Mutating a minibinder against a TrkA family protein

The target is a TrkA family potassium uptake protein from Ignisphaera aggregans.

Target sequence: MRVLVVGATDEALEIIRSLLNEGHEVVILDDNKSRIDKTVQELDIAAYMFSIVDLDTFQQAGIHKADIVLAMHPLDTINILVCSLAKHFNVPRIYAIVSSKESANILWKLGLASNVLIKSRALSKALTELVYNVKLIELDEEHYLAVVTIKEGSYFVGKKVGDAEDEGIKVIAILSSENTLVNPDKNYMIKHDDKIVFIVHKDKLESFIFKR

Starting binder sequence: MKKERKEELQKLAKFLKRELEEEIKENDFSDEEKEEYIKRHRKIFKLLVKLLSEFAKKENDEEFLKDLDEFAEKMDEFLDELEKKVKKRLKKRK

Folding the sequences together gives this model.
Amino acid sequence: MRVLVVGATDEALEIIRSLLNEGHEVVILDDNKSRIDKTVQELDIAAYMFSIVDLDTFQQAGIHKADIVLAMHPLDTINILVCSLAKHFNVPRIYAIVSSKESANILWKLGLASNVLIKSRALSKALTELVYNVKLIELDEEHYLAVVTIKEGSYFVGKKVGDAEDEGIKVIAILSSENTLVNPDKNYMIKHDDKIVFIVHKDKLESFIFKR
Amino acid sequence: MKKERKEELQKLAKFLKRELEEEIKENDFSDEEKEEYIKRHRKIFKLLVKLLSEFAKKENDEEFLKDLDEFAEKMDEFLDELEKKVKKRLKKRK
């Protein structure tokens, strides 16, 4: 595949290495000379410098032949414009990383991107997983699938599955030392060292993780 | 609905103005740098309006085309106000 990446951030370089290892063609564009110079030193790929986003420079980089455009510039303004430009050239897959929910919503509602990642939201999820030793899968805009190992002092210790569900989660499975209980009985008493797989609203996740 | 596109465009305008103002503050631009930055963003906004207008024409969305003209005018007014402040300061230094 032919992949055009805008914004030579450290995150972009990680993705580019993976794409190159899989045998894809990758071209990078940026308006920051320091980031471009770093990229050229670390990777053997075509890099283009732009002062403004314009049709001529992006066509020289091959946007009209791209299978994928990744808009990863630090500024949301640039990423929105890049997505708009990729749409103009009928690029089949357009992805953006943005800093704000407003930018993500605009890209989605105007149909300018195939998918959008909100950087602060992704970082917040990763830090939550690290700090609280939980695994999270985003199911939709409002819900996580969570996997938590129950420790002494947890909200869950001494509660029945049914009691936890009445407080706003859906328990999918419990992994005890002896058994895996799929769709556990509502009367099951949650114990220390159980792993619980459950669905929870994002706004309520902290209540079920931090409660002591 | 076409009313929803107008509202999203208004949100976009508000966000882009804020992002531009914050970038100027965070980089502590000189007056000359501010003038160049404003000029560059005027070109960016013009290209964005052009591309969105082409999209609207393909969809036969005349109301969105009208909204894009209003968006362009508001963004130009914003940039004109910023540019006036910078030019006033440059004149005082001379």

Every structure and effect described here is a computed prediction, and none rests on a binding measurement.

1. Glu4Asn alters a loop residue near the binder's N-terminus that makes no lasting contact with the target. Against the starting design, which is the first reference, the mutation is predicted to be neutral. Asn4 also stays clear of the target, and the reference stands.

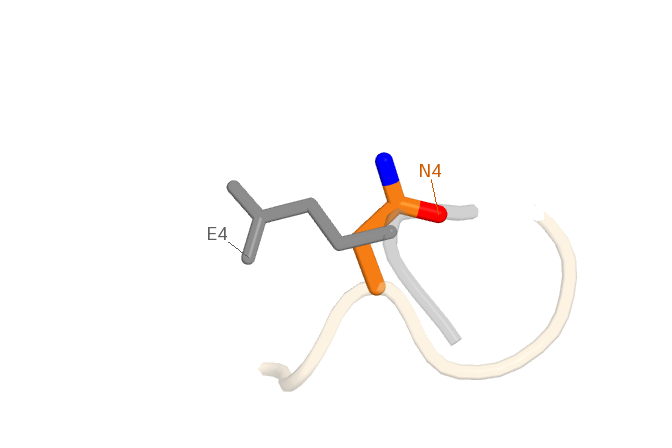
Glu4Asn, with the old side chain gray and the new one orange; target residues, blue in the close-ups, are too distant to appear here. Throughout, dashed lines are the polar contacts of just the one model drawn; only those that persist from model to model count as bonds in the text.

2. Glu19Leu replaces a helix 1 glutamate that lies against target Leu75 and Asp76 and hydrogen-bonds to Thr77 and the backbone of Asp76 and Thr77. It is predicted to destabilize the complex severely. The mutant cannot be placed reliably on the target. Leucine cannot form those hydrogen bonds, which probably outweigh any repulsion between the glutamate and Asp76.

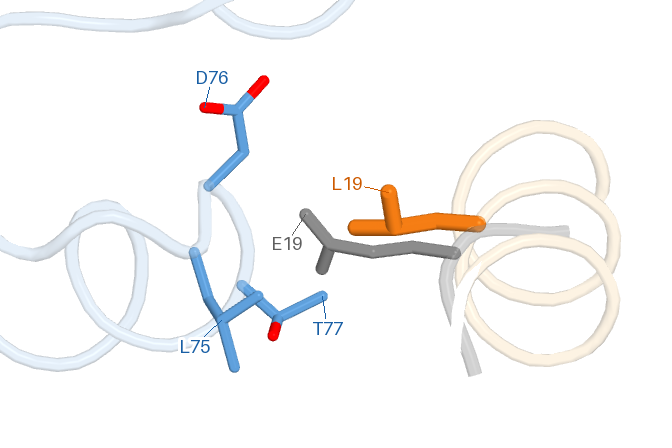
Glu19Leu with target Leu75, Asp76 and Thr77.

3. Leu48Tyr changes a helix 2 residue resting against target Ile80 and Leu81. The mutation is predicted to be deleterious, and the binding mode becomes uncertain. A rigid ring with a hydroxyl may fit this aliphatic patch poorly.

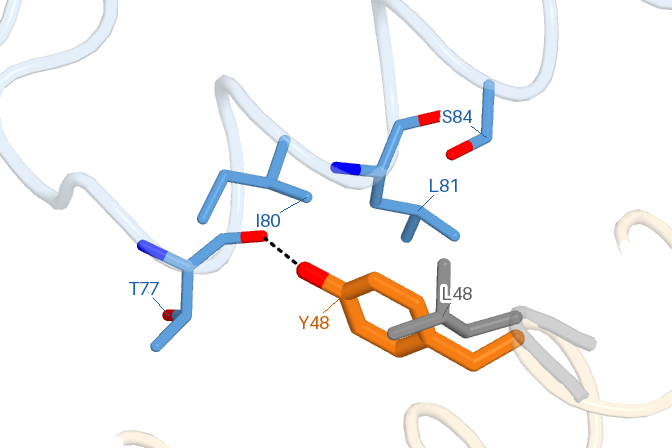
Leu48Tyr with target Thr77, Ile80, Leu81 and Ser84.

4. Leu48Ala shortens the same side chain facing target Ile80 and Leu81. The predicted effect is strongly deleterious, again without a dependable arrangement of the chains. Alanine probably leaves a cavity, and together with the tyrosine result this suggests a site suited to leucine's size and shape.

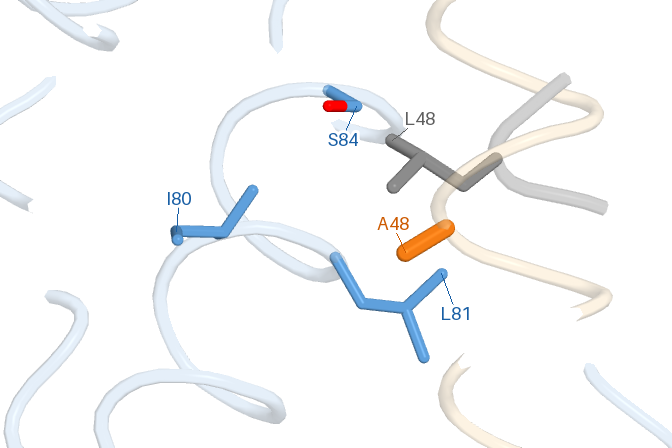
Leu48Ala with target Ile80, Leu81 and Ser84.

5. Leu47Phe enlarges the neighboring helix 2 residue, which contacts target Val53 and Leu81. It is predicted to be neutral and is not kept. The ring retains Val53 and trades Leu81 for target Asp54, Leu55 and Leu85, while helix 1 contacts shift. There appears to be room here for a larger hydrophobic group.

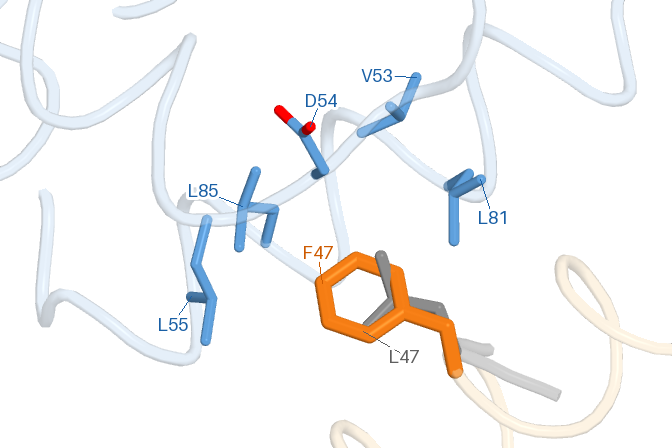
Leu47Phe with target Val53, Asp54, Leu55, Leu81 and Leu85.

6. Glu54Arg reverses the charge of a binder helix 2 residue hydrogen-bonded to target His88. This is predicted to destabilize the complex. No trustworthy pose emerges, but a long, positive side chain may be unwelcome near the target's His88 and Lys87.

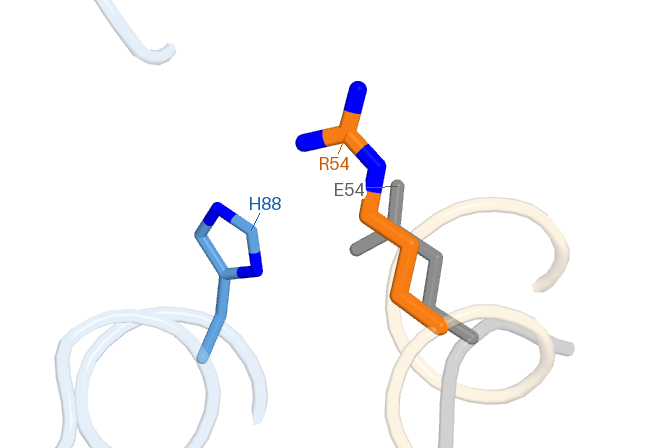
Glu54Arg with target His88.

7. Phe15Gln removes a helix 1 ring that lies against target Asp76 and Ser100. The mutation is predicted to be deleterious, leaving the binder's placement in doubt. Although these partners are polar, a flexible amide probably cannot replace the broad surface of the ring.

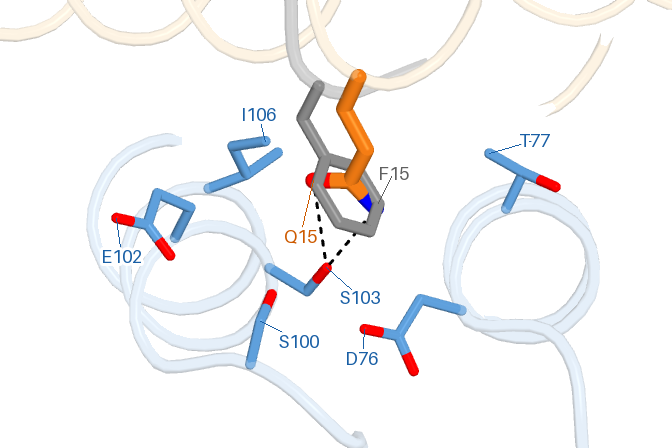
Phe15Gln with target Asp76, Thr77, Ser100, Glu102, Ser103 and Ile106.

8. Leu47Glu puts an acid in place of the leucine touching target Val53 and Leu81. Marked destabilization of the complex is predicted, with no convincing docked structure. Since phenylalanine is tolerated, the likely cost is burying a charge among hydrophobic residues, close to the target's Asp54.

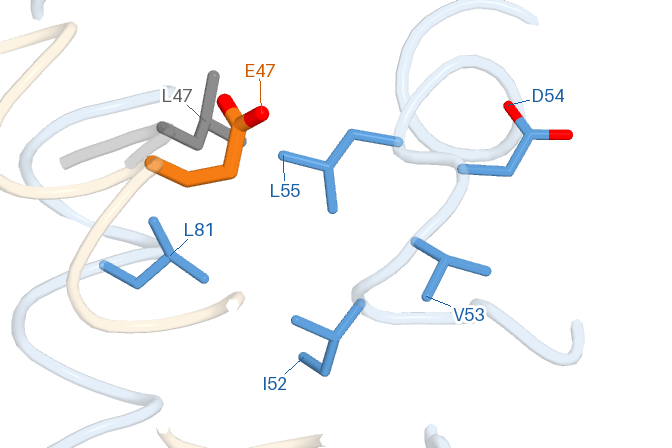
Leu47Glu with target Ile52, Val53, Asp54, Leu55 and Leu81.

9. Glu54Asn returns to the binder's hydrogen-bond partner for target His88. This mutation is predicted to be neutral, so the reference is unchanged. Asn54 only grazes His88, and binder Phe55 gains contact with target Lys87. The hydrogen bond seems dispensable, which points to charge or bulk as arginine's problem.

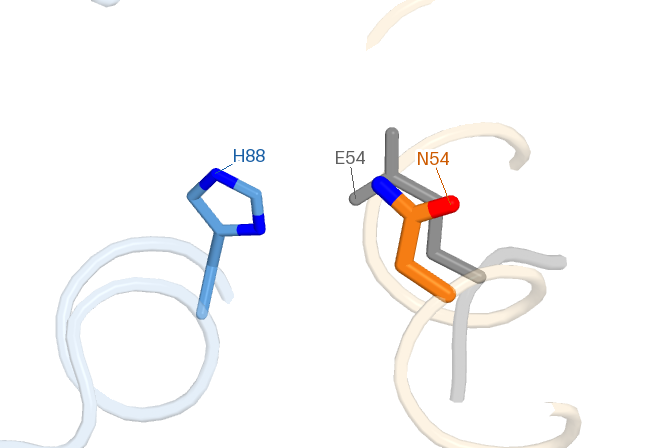
Glu54Asn with target His88.

10. Glu8Asn+Tyr37Lys changes a helix 1 residue salt-bridged to target Lys109 and a helix 2 residue that brushes target Leu75. Together they are predicted to be neutral, and neither is retained. Asn8 contacts Lys109 and Leu110, while Lys37 has no stable target partner. The salt bridge looks replaceable, though the mutations could offset each other.

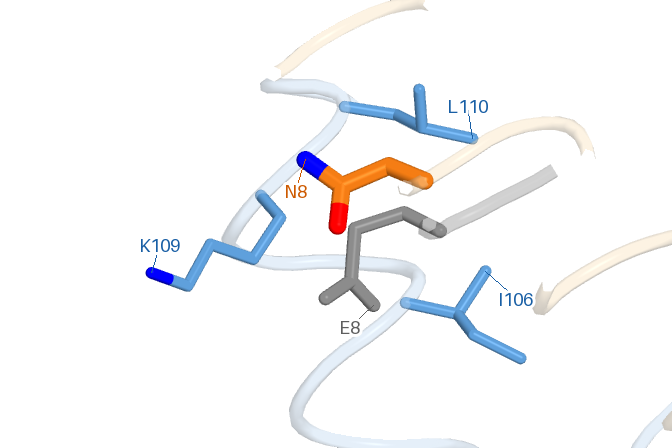
Glu8Asn with target Ile106, Lys109 and Leu110.

11. Leu52Met swaps a helix 2 side chain that meets target Leu112. It is predicted to destabilize the complex, and the pose is no longer well defined. Branched leucine may fill this spot better than flexible methionine, though the contacts give little explanation.

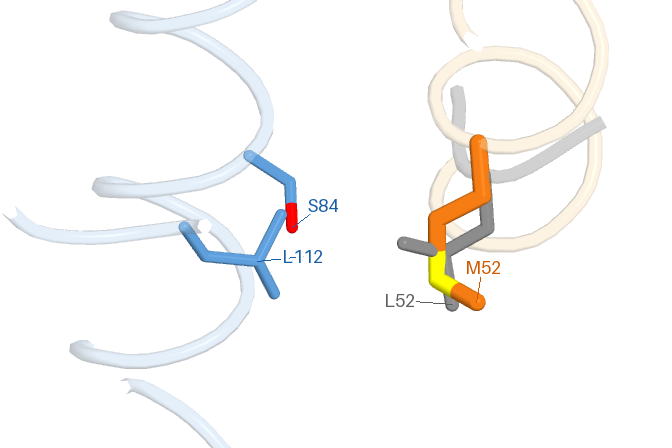
Leu52Met with target Ser84 and Leu112.

12. Arg5Tyr+Lys11Ala alters helix 1, where Arg5 touches target Leu110 and Lys11 has no persistent target contact. The pair is predicted to stabilize the complex, and this mutant becomes the reference. Tyr5 lies against target Lys109, and Ala11 lightly touches target Glu102. Less positive charge near Lys109, or a ring along its side chain, may help, but neither mutation can be credited alone.

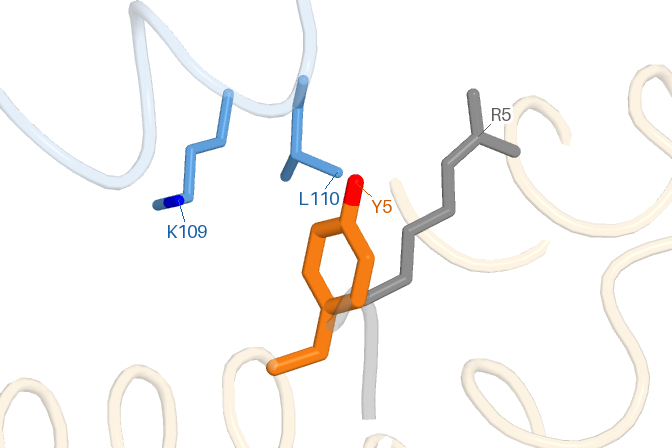
Arg5Tyr with target Lys109 and Leu110.

13. In Leu16Glu+Phe55Leu, the helix 1 leucine starts against target Asp76 and Thr77, and the helix 2 phenylalanine against target Ser84, Lys87 and Leu112. The combination is predicted to be strongly deleterious. Glu16 hydrogen-bonds to Thr77 and the Asp76 backbone but sits near Asp76's negative charge, and binder Glu19 loses its bond to that backbone. Leu55 only skims Leu112. Crowded acids, lost aromatic packing or both could be responsible.

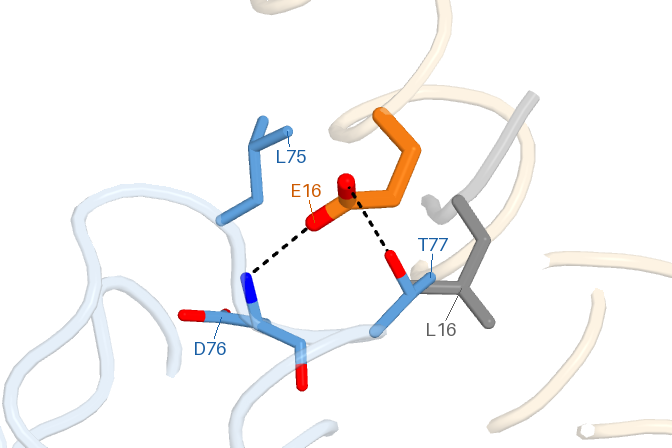
Leu16Glu with target Leu75, Asp76 and Thr77.

14. Arg40Phe replaces a helix 2 arginine that forms a salt bridge with target Asp31 and a hydrogen bond to the backbone of target Ser51. The mutant is predicted to destabilize the complex. Phe40 finds target Ile52 and Ile78, but this hydrophobic contact apparently does not repay the lost polar interactions.

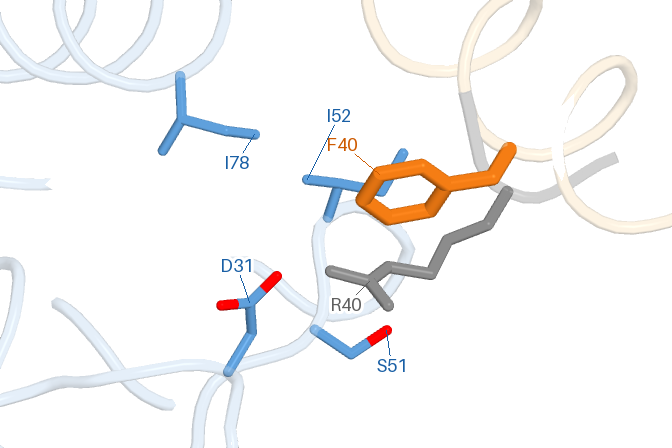
Arg40Phe with target Asp31, Ser51, Ile52 and Ile78.

15. Gln10Asp changes a helix 1 position with no regular target contact. It is predicted to be beneficial and joins the reference. Asp10 also stays off the target; elsewhere, binder Leu52 gains target Leu110 and binder Ile44 loses target Ile78. These shifts do not clearly explain the improvement.

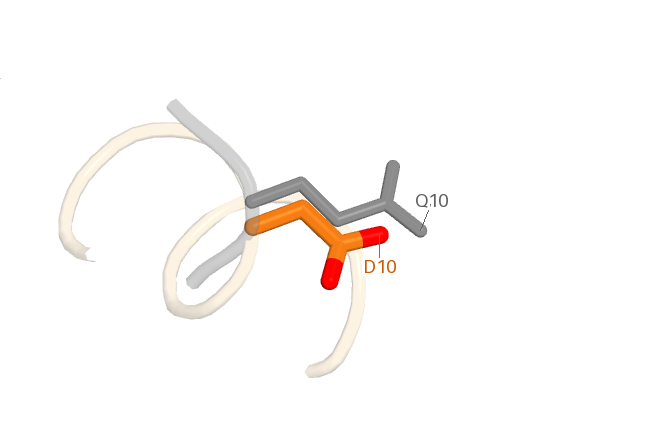
Gln10Asp, with no target residue near enough to draw.

16. Glu8Leu+Glu23Gln removes acids from helix 1, one salt-bridged to target Lys109 and the other touching target Leu75. The predicted effect is neutral, and the reference stays. Leu8 contacts target Ile106 and Lys109, and Gln23 keeps Leu75. As with Asn8, packing may stand in for the salt bridge.

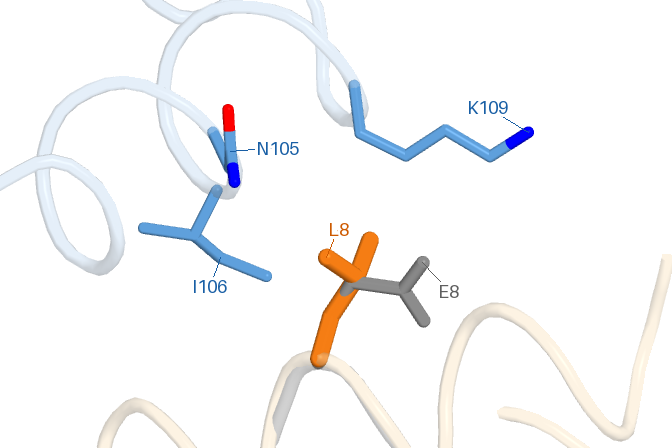
Glu8Leu with target Asn105, Ile106 and Lys109.

17. Phe45Met replaces a helix 2 ring lying against target Thr77. This mutation is predicted to stabilize the complex and is carried forward. Met45 makes only marginal contact with Thr77, but binder His41 now reaches that residue and binder Ile44 regains target Ile78, while binder Leu52 loses target Leu110. The slimmer side chain may let this part of the helix settle closer.

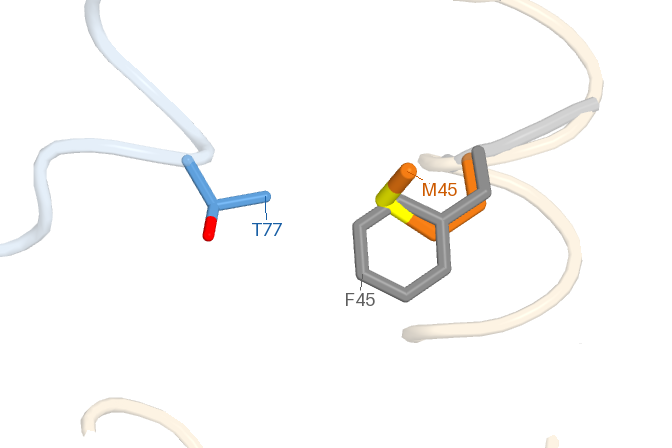
Phe45Met with target Thr77.

18. Glu19Arg reverses the charge of the binder residue hydrogen-bonded to target Thr77 and the Asp76 and Thr77 backbone. It is predicted to be highly deleterious, and no credible pose remains. Arginine could in principle pair with Asp76, but like leucine it cannot accept hydrogen bonds. The backbone NH groups at the start of this target helix probably need an acceptor.

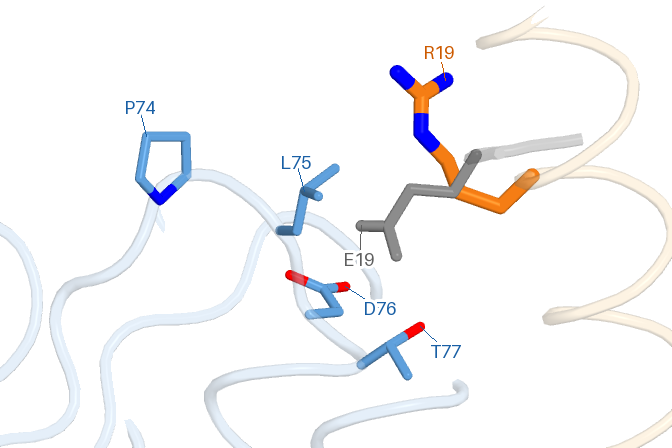
Glu19Arg with target Pro74, Leu75, Asp76 and Thr77.

The best design is mutant 17, which carries Arg5Tyr+Gln10Asp+Lys11Ala+Phe45Met. It is predicted to form a much more stable complex than the starting design, and its interface is modelled with confidence.

Final binder sequence: MKKEYKEELDALAKFLKRELEEEIKENDFSDEEKEEYIKRHRKIMKLLVKLLSEFAKKENDEEFLKDLDEFAEKMDEFLDELEKKVKKRLKKRK

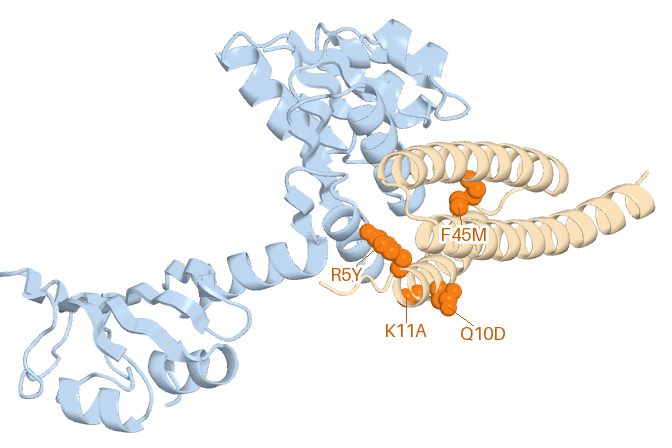
The final complex, with the target pale blue, the binder pale orange and the mutated side chains as orange spheres.

The predictions favor a hydrophobic binder face held by specific polar contacts. On helix 1, they favor glutamate at position 19 for the backbone of target Asp76 and Thr77, with Phe15 nearby. On helix 2, they favor Arg40 opposite target Asp31, leucine at 48 against target Ile80 and Leu81, leucine or phenylalanine at 47, leucine over methionine at 52, and methionine over phenylalanine at 45.

Binder Leu12 and Leu51 also cover the target's helices in the final model but are untested. Binder Leu16 and Phe55 seem worth keeping, although they are only mutated together. Tyr5, which ends up against target Leu110, is likewise supported only jointly with Ala11, and Asp10 helps for unclear reasons.

The binder's salt bridge from Glu8 and hydrogen bond from Glu54 appear optional. The predictions argue against leucine or arginine at binder position 19, glutamine at 15, phenylalanine at 40, an acid at 47, a much smaller or bulkier residue at 48, and arginine at 54.